# Designing a nanobody against a NIPSNAP family protein

Target, a NIPSNAP family protein from an Acidobacteriota bacterium: MVLLKISYHLRAHHVAEYDRVFAERTLPLIREHGFRFWGIWRTIVGDAQEYLELWEFDSIVDFDESWKRLMADPRLKSIFEITGPMVENENLSLFEPSLPGETVISMRRE

Starting nanobody, numbered sequentially rather than by an antibody scheme: DVQLVESGGGLVQPGGSLRLSCAASGDISRFNVVGWYRQAPGKQRELVATIIGPAHIIYADSVKGRFTISRDNAKNTVYLQMNSLRPEDTAVYYCNADRMAMFGPSKEYWGQGTLVTVSS

Computed backbone of the complex, before any changes:
């Protein structure tokens, strides 16, 4: 199991518009490419306006294939023309379980 | 802007070896994913080998045990050591580097390719 973390800061006054575009356009597109969504969160305490996204893959190979498909999709560029100006300080990290036997592997879907 | 320039291609006999080099015009350590792809005439480009992060390596099944990918961040270079070459390895080999970013300017770069011909 591999977990992709994406964090960034949202520039002021964009929360409602950003969340709408993410829910209506960004999330469905990324899911089409095999990304399994864990959620998107905003800070309550910590860096103001920080967003955290978490995505799951079965393996590093699955991540690599899914990432390359997503990056080749021209619809992603169209979305980021809208949302890119709203976002700064992006940090992107890829994780594997440190304690595999103690890790909840995935959230069940109905 | 980053430029990737492949070198080390050429004509080699079956069973021979070649080492491909990919020189980057900038700091290669900024790229979380580097790799080699190849394209034979009339075929689609296919993955040969990729390094993800510091230590995760993926090889195509057709080259496992014969090819070794490595990176030298100090020299801004990615290598592909190709041993036990076969005629089916004949292709143009491309270097690829990806910064792994969702937002921002350029994220992925490709070289112009170097030809490898395996023939007696």

All structures and outcomes here are computed predictions, untested by experiment.

## M100L + M102L + G104S

Relative to the parent sequence, meaning the best design so far, M100L + M102L + G104S seems to leave predicted complex formation about the same. All three changes lie in the binder's CDR3. L100 keeps target F63 and W67 but loses L92. L102 keeps target I6, W67 and F80 and its backbone hydrogen bond to E90, but loses I30 and L70. S104 only grazes target E90. Leucine preserves the hydrophobic character of methionine, which may explain the tolerance. The parent stays.

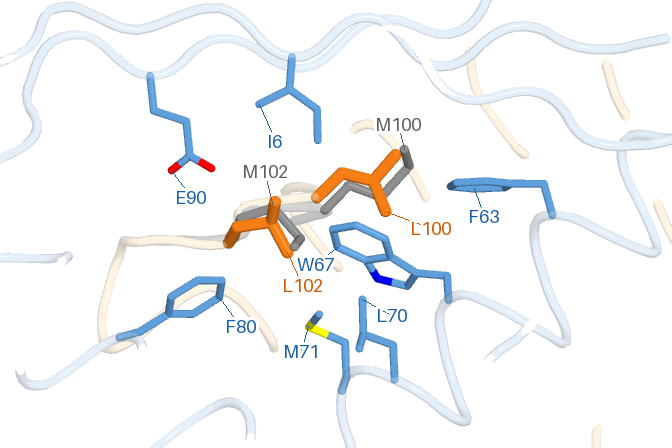
M102L and M100L near target I6, F63, W67 and F80, with old side chains gray, new ones orange and target residues blue. The close-ups each come from a single predicted structure, whose polar contacts are dashed; a bond that most other predictions lack is treated as absent in the text.

## I52G + F103S

It would seem that I52G + F103S leaves predicted affinity far lower. In the parent, I52 in CDR2 rests against target I60 and D64, while F103 lies against target Y8, F80, V87 and E90. The variant has no reliable modelled placement. Removing two large nonpolar side chains plausibly costs too much buried surface, though their shares cannot be separated. Both changes are dropped.

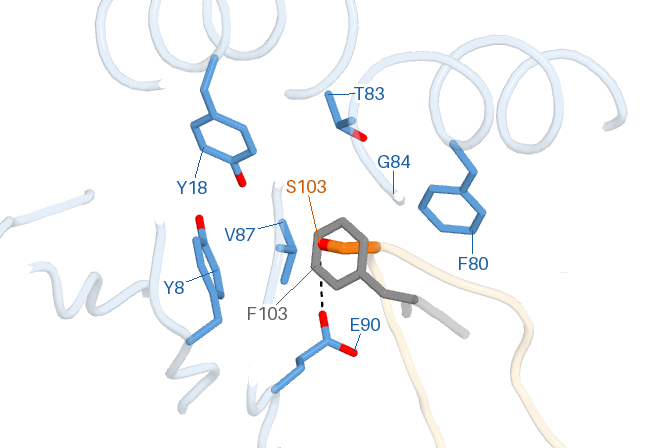
F103S with target Y8, F80, V87 and E90.

## H56F + D98N

Set against the parent sequence, the H56F + D98N variant is predicted to bind much more weakly. Originally, H56 in CDR2 brushes target I60 and E96, and D98 in CDR3 hydrogen-bonds to target W67. The variant makes the first position nonpolar and removes the charge from the second. It cannot be placed with confidence, so the cause is unclear, and it is discarded.

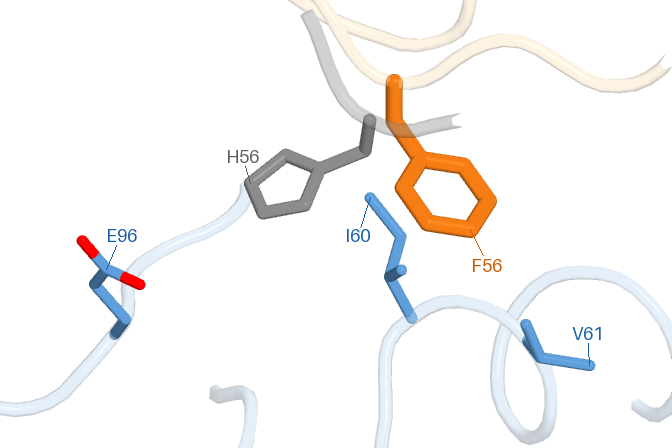
H56F with target I60, V61 and E96.

## H56R + M100L

For H56R + M100L, the modelled interface binds better. Where histidine made only glancing contact, R56 lies against target I60 and forms a salt bridge with E96. L100 retains methionine's partners, target F63, W67 and L92. Target K68 trades its hydrogen bond with binder Y37 for one with binder N96 and a salt bridge with binder D98, while Y37 bonds to target D64. Arginine's long, charged side chain is a likely contributor, but it is not tested alone. Both changes carry forward.

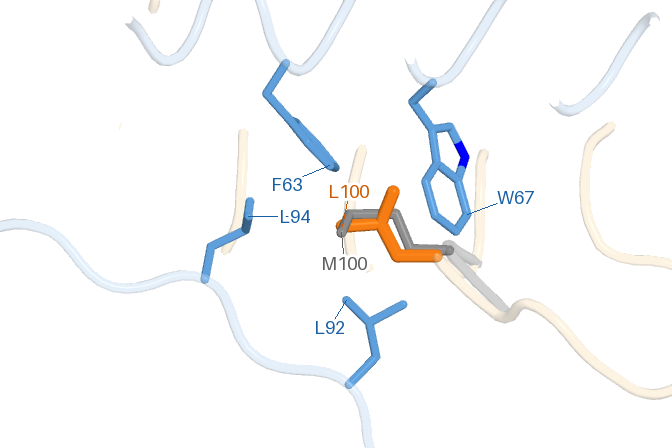
M100L with target F63, W67, L92 and L94.

## F103Y

Relative to the parent sequence, F103Y seems to strongly disfavor predicted complex formation. Binder F103 sits among target Y8, F80, V87 and E90, with a backbone hydrogen bond to E90. Tyrosine adds only a hydroxyl, yet no dependable bound arrangement emerges, leaving no new contacts to explain the result. The parent is retained.

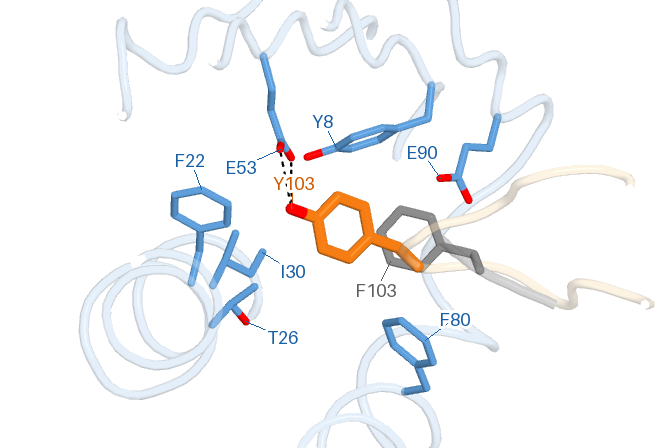
F103Y with target Y8, E53, F80 and E90.

## A101L + M102L

It would seem that A101L + M102L leaves computed affinity lower. In CDR3, A101 lightly touches target W67, M71, E90 and L92, whereas L101 presses against E90. L102 again loses target L70. Since M102L is tolerated in the first variant, the nonpolar bulk beside a glutamate is a reasonable suspect, though the backgrounds differ. Neither change is kept.

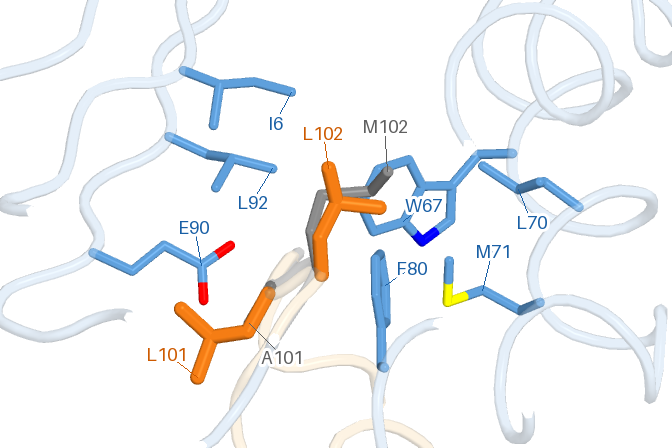
M102L and A101L with target I6, W67, L70 and E90.

## L100F + M102L + K107R

Against the parent sequence, L100F + M102L + K107R is expected to bind far more weakly. F100 keeps leucine's partners and extends to target L4, S93 and L94. R107 in CDR3, like the lysine before it, only skims the target. L102 lacks target L70, and binder I58 loses target V61. These small losses do not readily explain the large drop, but the wider reach of F100 evidently guarantees nothing. The variant is set aside.

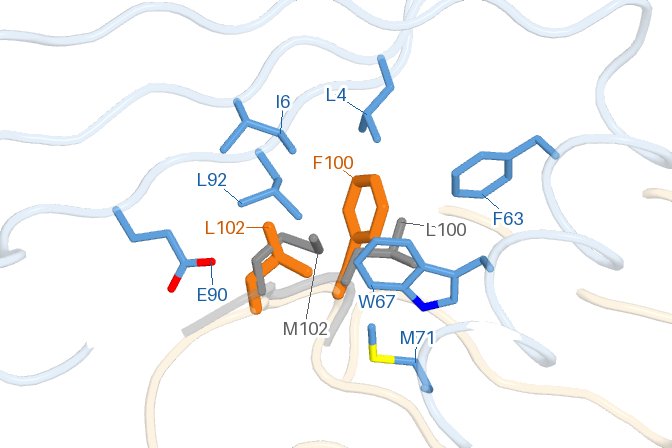
M102L and L100F with target L4, I6, F63, W67 and L92.

## R56G + D98R

For R56G + D98R, the predicted interface binds much worse. G56 gives up the contact with target I60 and the salt bridge to E96. Binder D98 had bonded to target W67 and paired with K68; R98 instead pairs with target D64 while placing its positive charge near K68. Binder Y37 also loses its hold on target D64 and K68. The lost pairings and the repulsion may both contribute. The parent stands.

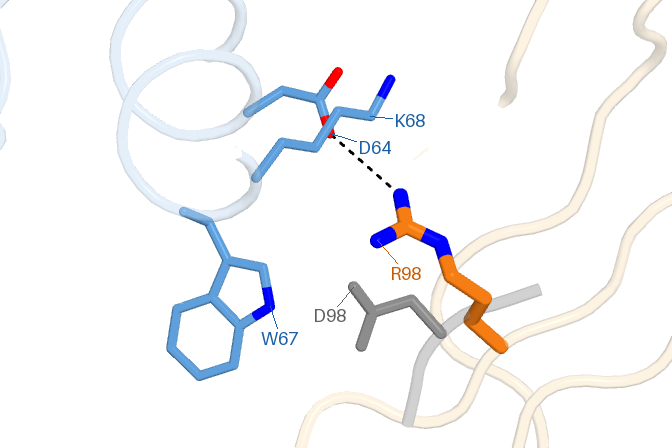
D98R with target D64, W67 and K68.

## V33R + F103Y + G104K

Relative to the parent sequence, V33R + F103Y + G104K seems to favor predicted complex formation. V33 in CDR1 had no lasting contact, but R33 forms a salt bridge with D64 on a target helix, despite the nearby positive K68. Y103 keeps phenylalanine's contacts, adds target I6 and hydrogen-bonds to E53 on a strand. K104, replacing a glycine without steady contacts, bonds to the backbone of target V87 and, through its own backbone, to E90. Binder Y37 and N96 lose their hydrogen bonds to the target.

Because F103Y alone fares badly, its effect apparently depends on the accompanying changes, or they outweigh it. All three carry forward.

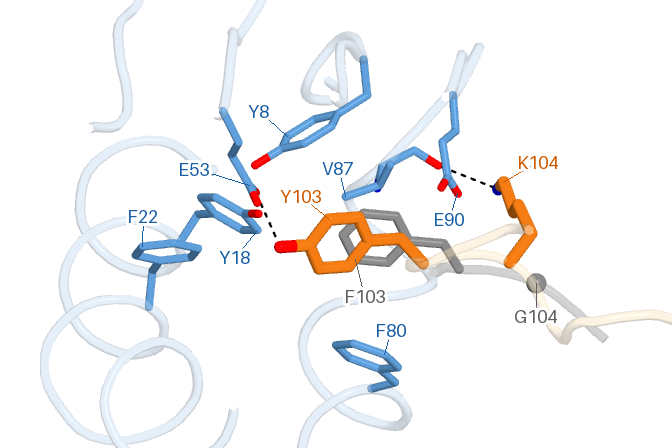
F103Y and G104K with target Y8, E53, V87 and E90.

## R33I + I58L + Y103L

It would seem that R33I + I58L + Y103L leaves predicted affinity far lower. I33 cannot form the salt bridge to target D64. In CDR2, I58 touched target I60, V61 and D64, but L58 reaches only V61. L103 loses target I6, Y8 and E53, including the hydrogen bond to E53. Aliphatic side chains cannot supply the lost polar interactions, a plausible reason for the decline. None is adopted.

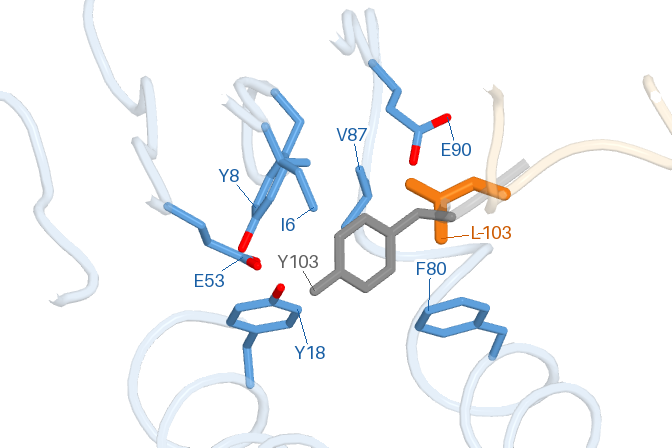
Y103L with target I6, Y8, E53 and F80.

## D98Y

Compared with the parent sequence, the D98Y variant is predicted to bind more tightly. In this parent, binder D98 has only slight contact with target W67, whereas Y98 hydrogen-bonds to it. Tyrosine's greater reach probably suits the gap, and the gain comes even though binder E108 loses a salt bridge to target K68. This single change carries forward.

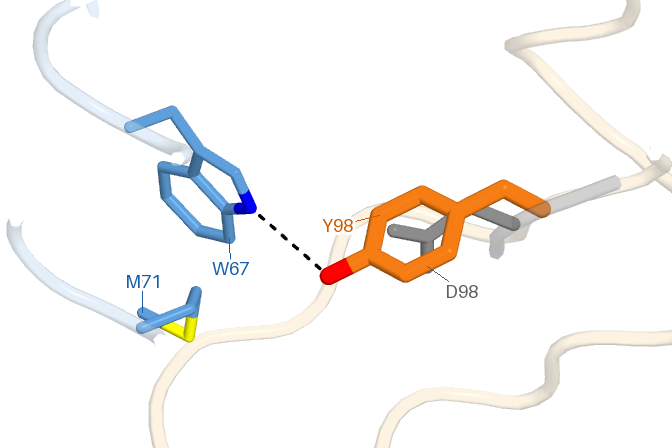
D98Y with target W67 and M71.

## I52T + R56K + A101Q

For I52T + R56K + A101Q, the computed interface binds far worse. T52 loses isoleucine's contacts with target I60 and D64. K56 pairs with target D64 in place of E96, so conserving a charge does not conserve its partner. Q101 leans on target E90, as leucine did. Binder I58 also loses target I60 and D64, suggesting that CDR2 sits less snugly on the helix. The parent remains.

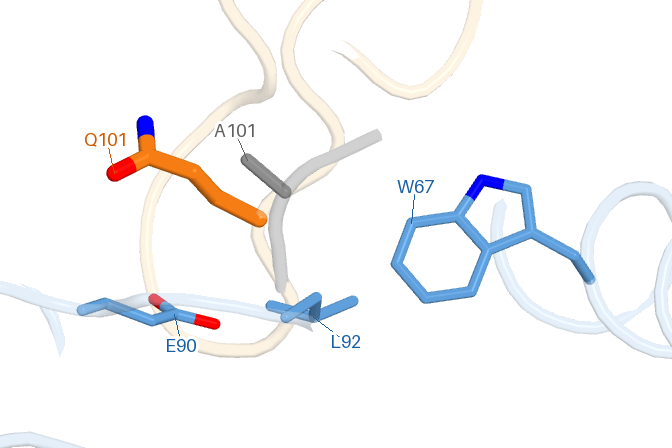
A101Q with target W67, E90 and L92.

## I52L

Relative to the parent sequence, I52L seems to leave predicted complex formation essentially unaffected. L52 keeps target I60 but not D64. Binder Y98 loses its bond to target W67, while binder K104 gains bonds to the backbone of target G84 and V87. A similarly sized hydrophobic residue appears sufficient here. With no gain, I52 stays.

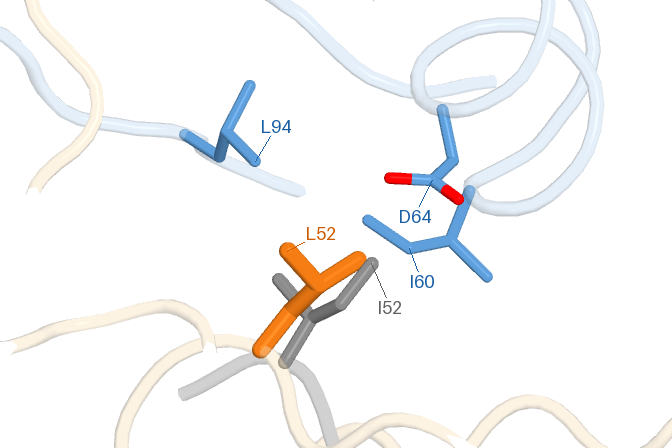
I52L with target I60, D64 and L94.

## R33N

It would seem that R33N leaves modelled affinity much lower. Short, neutral N33 only brushes target D64, forfeiting the salt bridge. Binder Y98 shifts its hydrogen bond from target W67 to D64, and binder K104 loses target E90. This isolated change suggests that arginine's pairing is worth more than relief from the repulsion of target K68. R33 is retained.

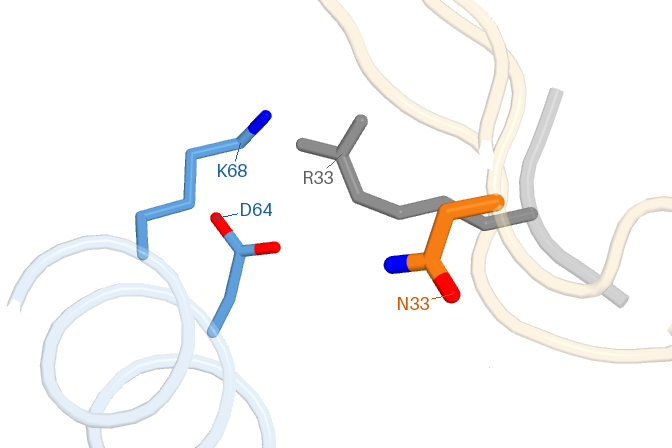
R33N with target D64 and K68.

## I58A

Beside the parent sequence, the I58A variant is expected to bind more weakly. A58 still touches target I60 but loses V61 and D64, and binder I52 also loses D64. The binder's framework residues Y37 and L47 gain contacts along this stretch of the target, apparently without replacing what isoleucine's bulk provides. I58 stays.

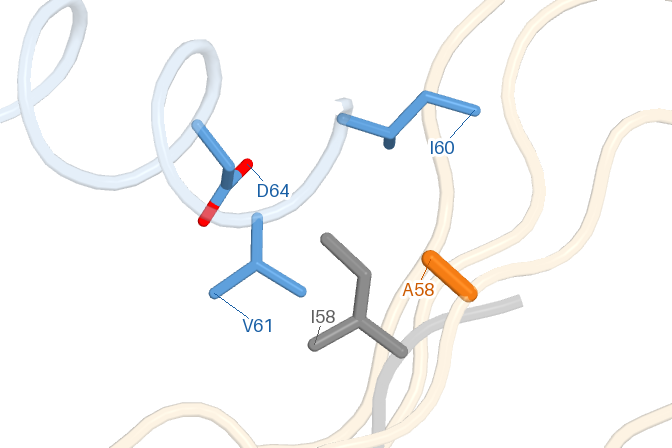
I58A with target I60, V61 and D64.

## Y98T + Y103Q + K104S

For Y98T + Y103Q + K104S, the predicted interface binds worse. T98 no longer reaches target W67. Q103 preserves a hydrogen bond to target E53 but loses the one to Y18, along with contact with I6 and F80. S104, like lysine, bonds to target E90. Glutamine may mimic part of tyrosine's polar role without supplying its broad ring, though the three effects are entangled. The variant is dropped.

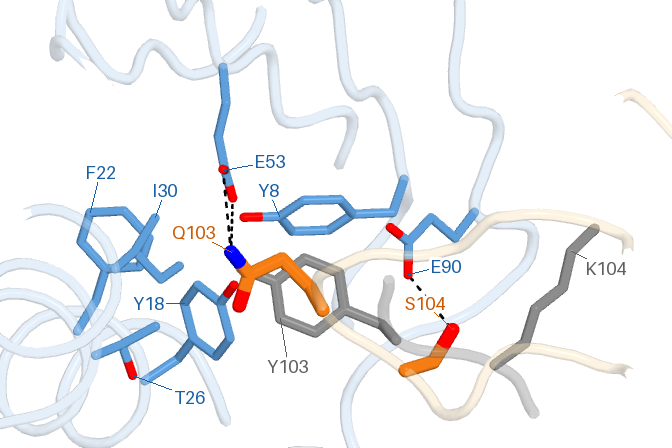
Y103Q and K104S with target Y8, Y18, E53 and E90.

## L100Y + E108D

Relative to the parent sequence, L100Y + E108D seems to favor predicted complex formation. Y100 keeps leucine's contacts with target F63, W67 and L92 and adds a hydrogen bond to D64, which phenylalanine's side chain cannot make. Position 108 in CDR3 has no steady target contact before or after. Nearby, binder Y103 loses contact with target I6 and E90, and binder K104 trades a bond to E90 for one to V87. Y100 is the likelier source of the gain, although it is not isolated. Both changes carry forward.

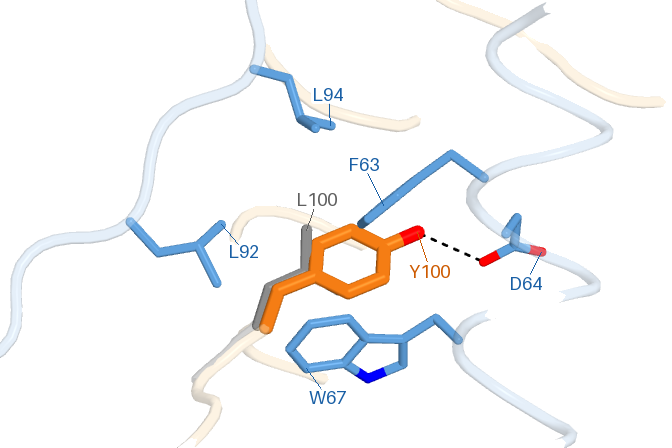
L100Y with target F63, D64, W67 and L92.

## R33H + Y98M + M102V

It would seem that R33H + Y98M + M102V leaves predicted affinity far lower. H33 loses the salt bridge to target D64, and M98 touches target W67 without hydrogen-bonding to it. The shorter V102 keeps target I6 and F80 and gains M71, but loses I30, W67 and L70. Given the R33N result, losing arginine could account for much of the drop. The parent is kept.

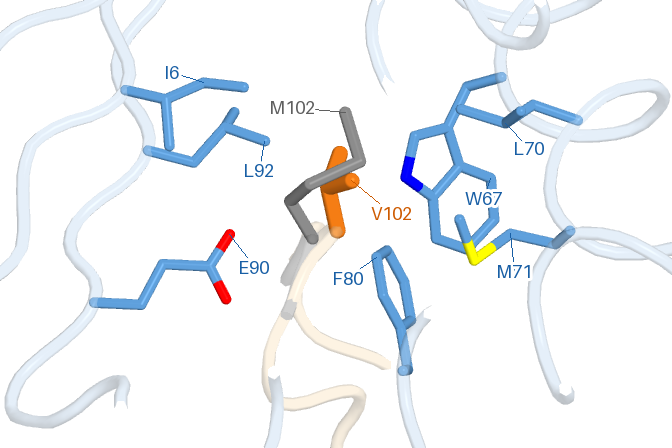
M102V with target I6, W67, L70, M71 and F80.

## The resulting design

The best design overall carries V33R + H56R + D98Y + M100Y + F103Y + G104K + E108D. It is predicted to bind far better than the starting nanobody, with a confidently modelled interface.

Final sequence: DVQLVESGGGLVQPGGSLRLSCAASGDISRFNRVGWYRQAPGKQRELVATIIGPARIIYADSVKGRFTISRDNAKNTVYLQMNSLRPEDTAVYYCNAYRYAMYKPSKDYWGQGTLVTVSS

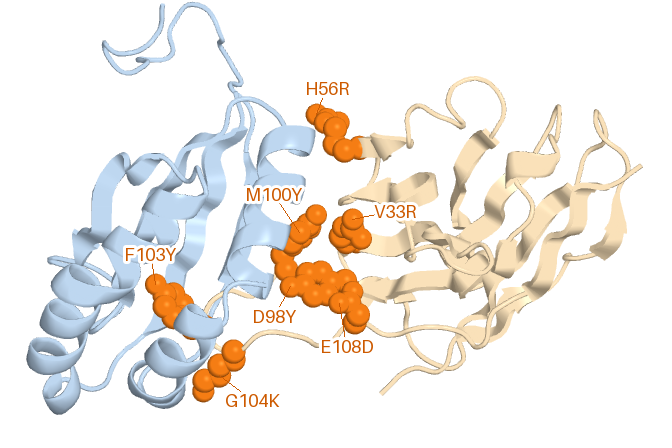
The whole final complex, with the target pale blue, the binder pale orange and side chains that differ from the start as orange spheres.

## What this target wants from a binder

The predictions favor a CDR3 that combines hydrophobic contact with well-placed hydrogen bonds. Flexible M102 reaches target I6, I30, W67, L70 and F80, though leucine is tolerated in one combination. Y100 covers target F63, W67 and L92 while bonding to D64, and Y98 bonds to W67. Y103 lies against target Y8, F80 and V87 and bonds to Y18 and E53, but it is favored only in a design that also has R33 and K104. The backbones of binder residues 102 and 103 hold target E90, and K104 bonds to the backbone of target V87.

Outside CDR3, the predictions favor arginine at binder positions 33 and 56, paired with target D64 and E96 respectively. They also favor substantial aliphatic side chains against the helix bearing target I60, V61 and D64: isoleucine or leucine at binder position 52, and isoleucine at 58.

The clearest changes to avoid are replacing R33 with a short neutral residue and trimming I58. Designs that shrink binder position 52, enlarge A101, remove the ring at 103 or put arginine at 98 near target K68 are also predicted to bind more weakly, although those changes appear only in combination with others.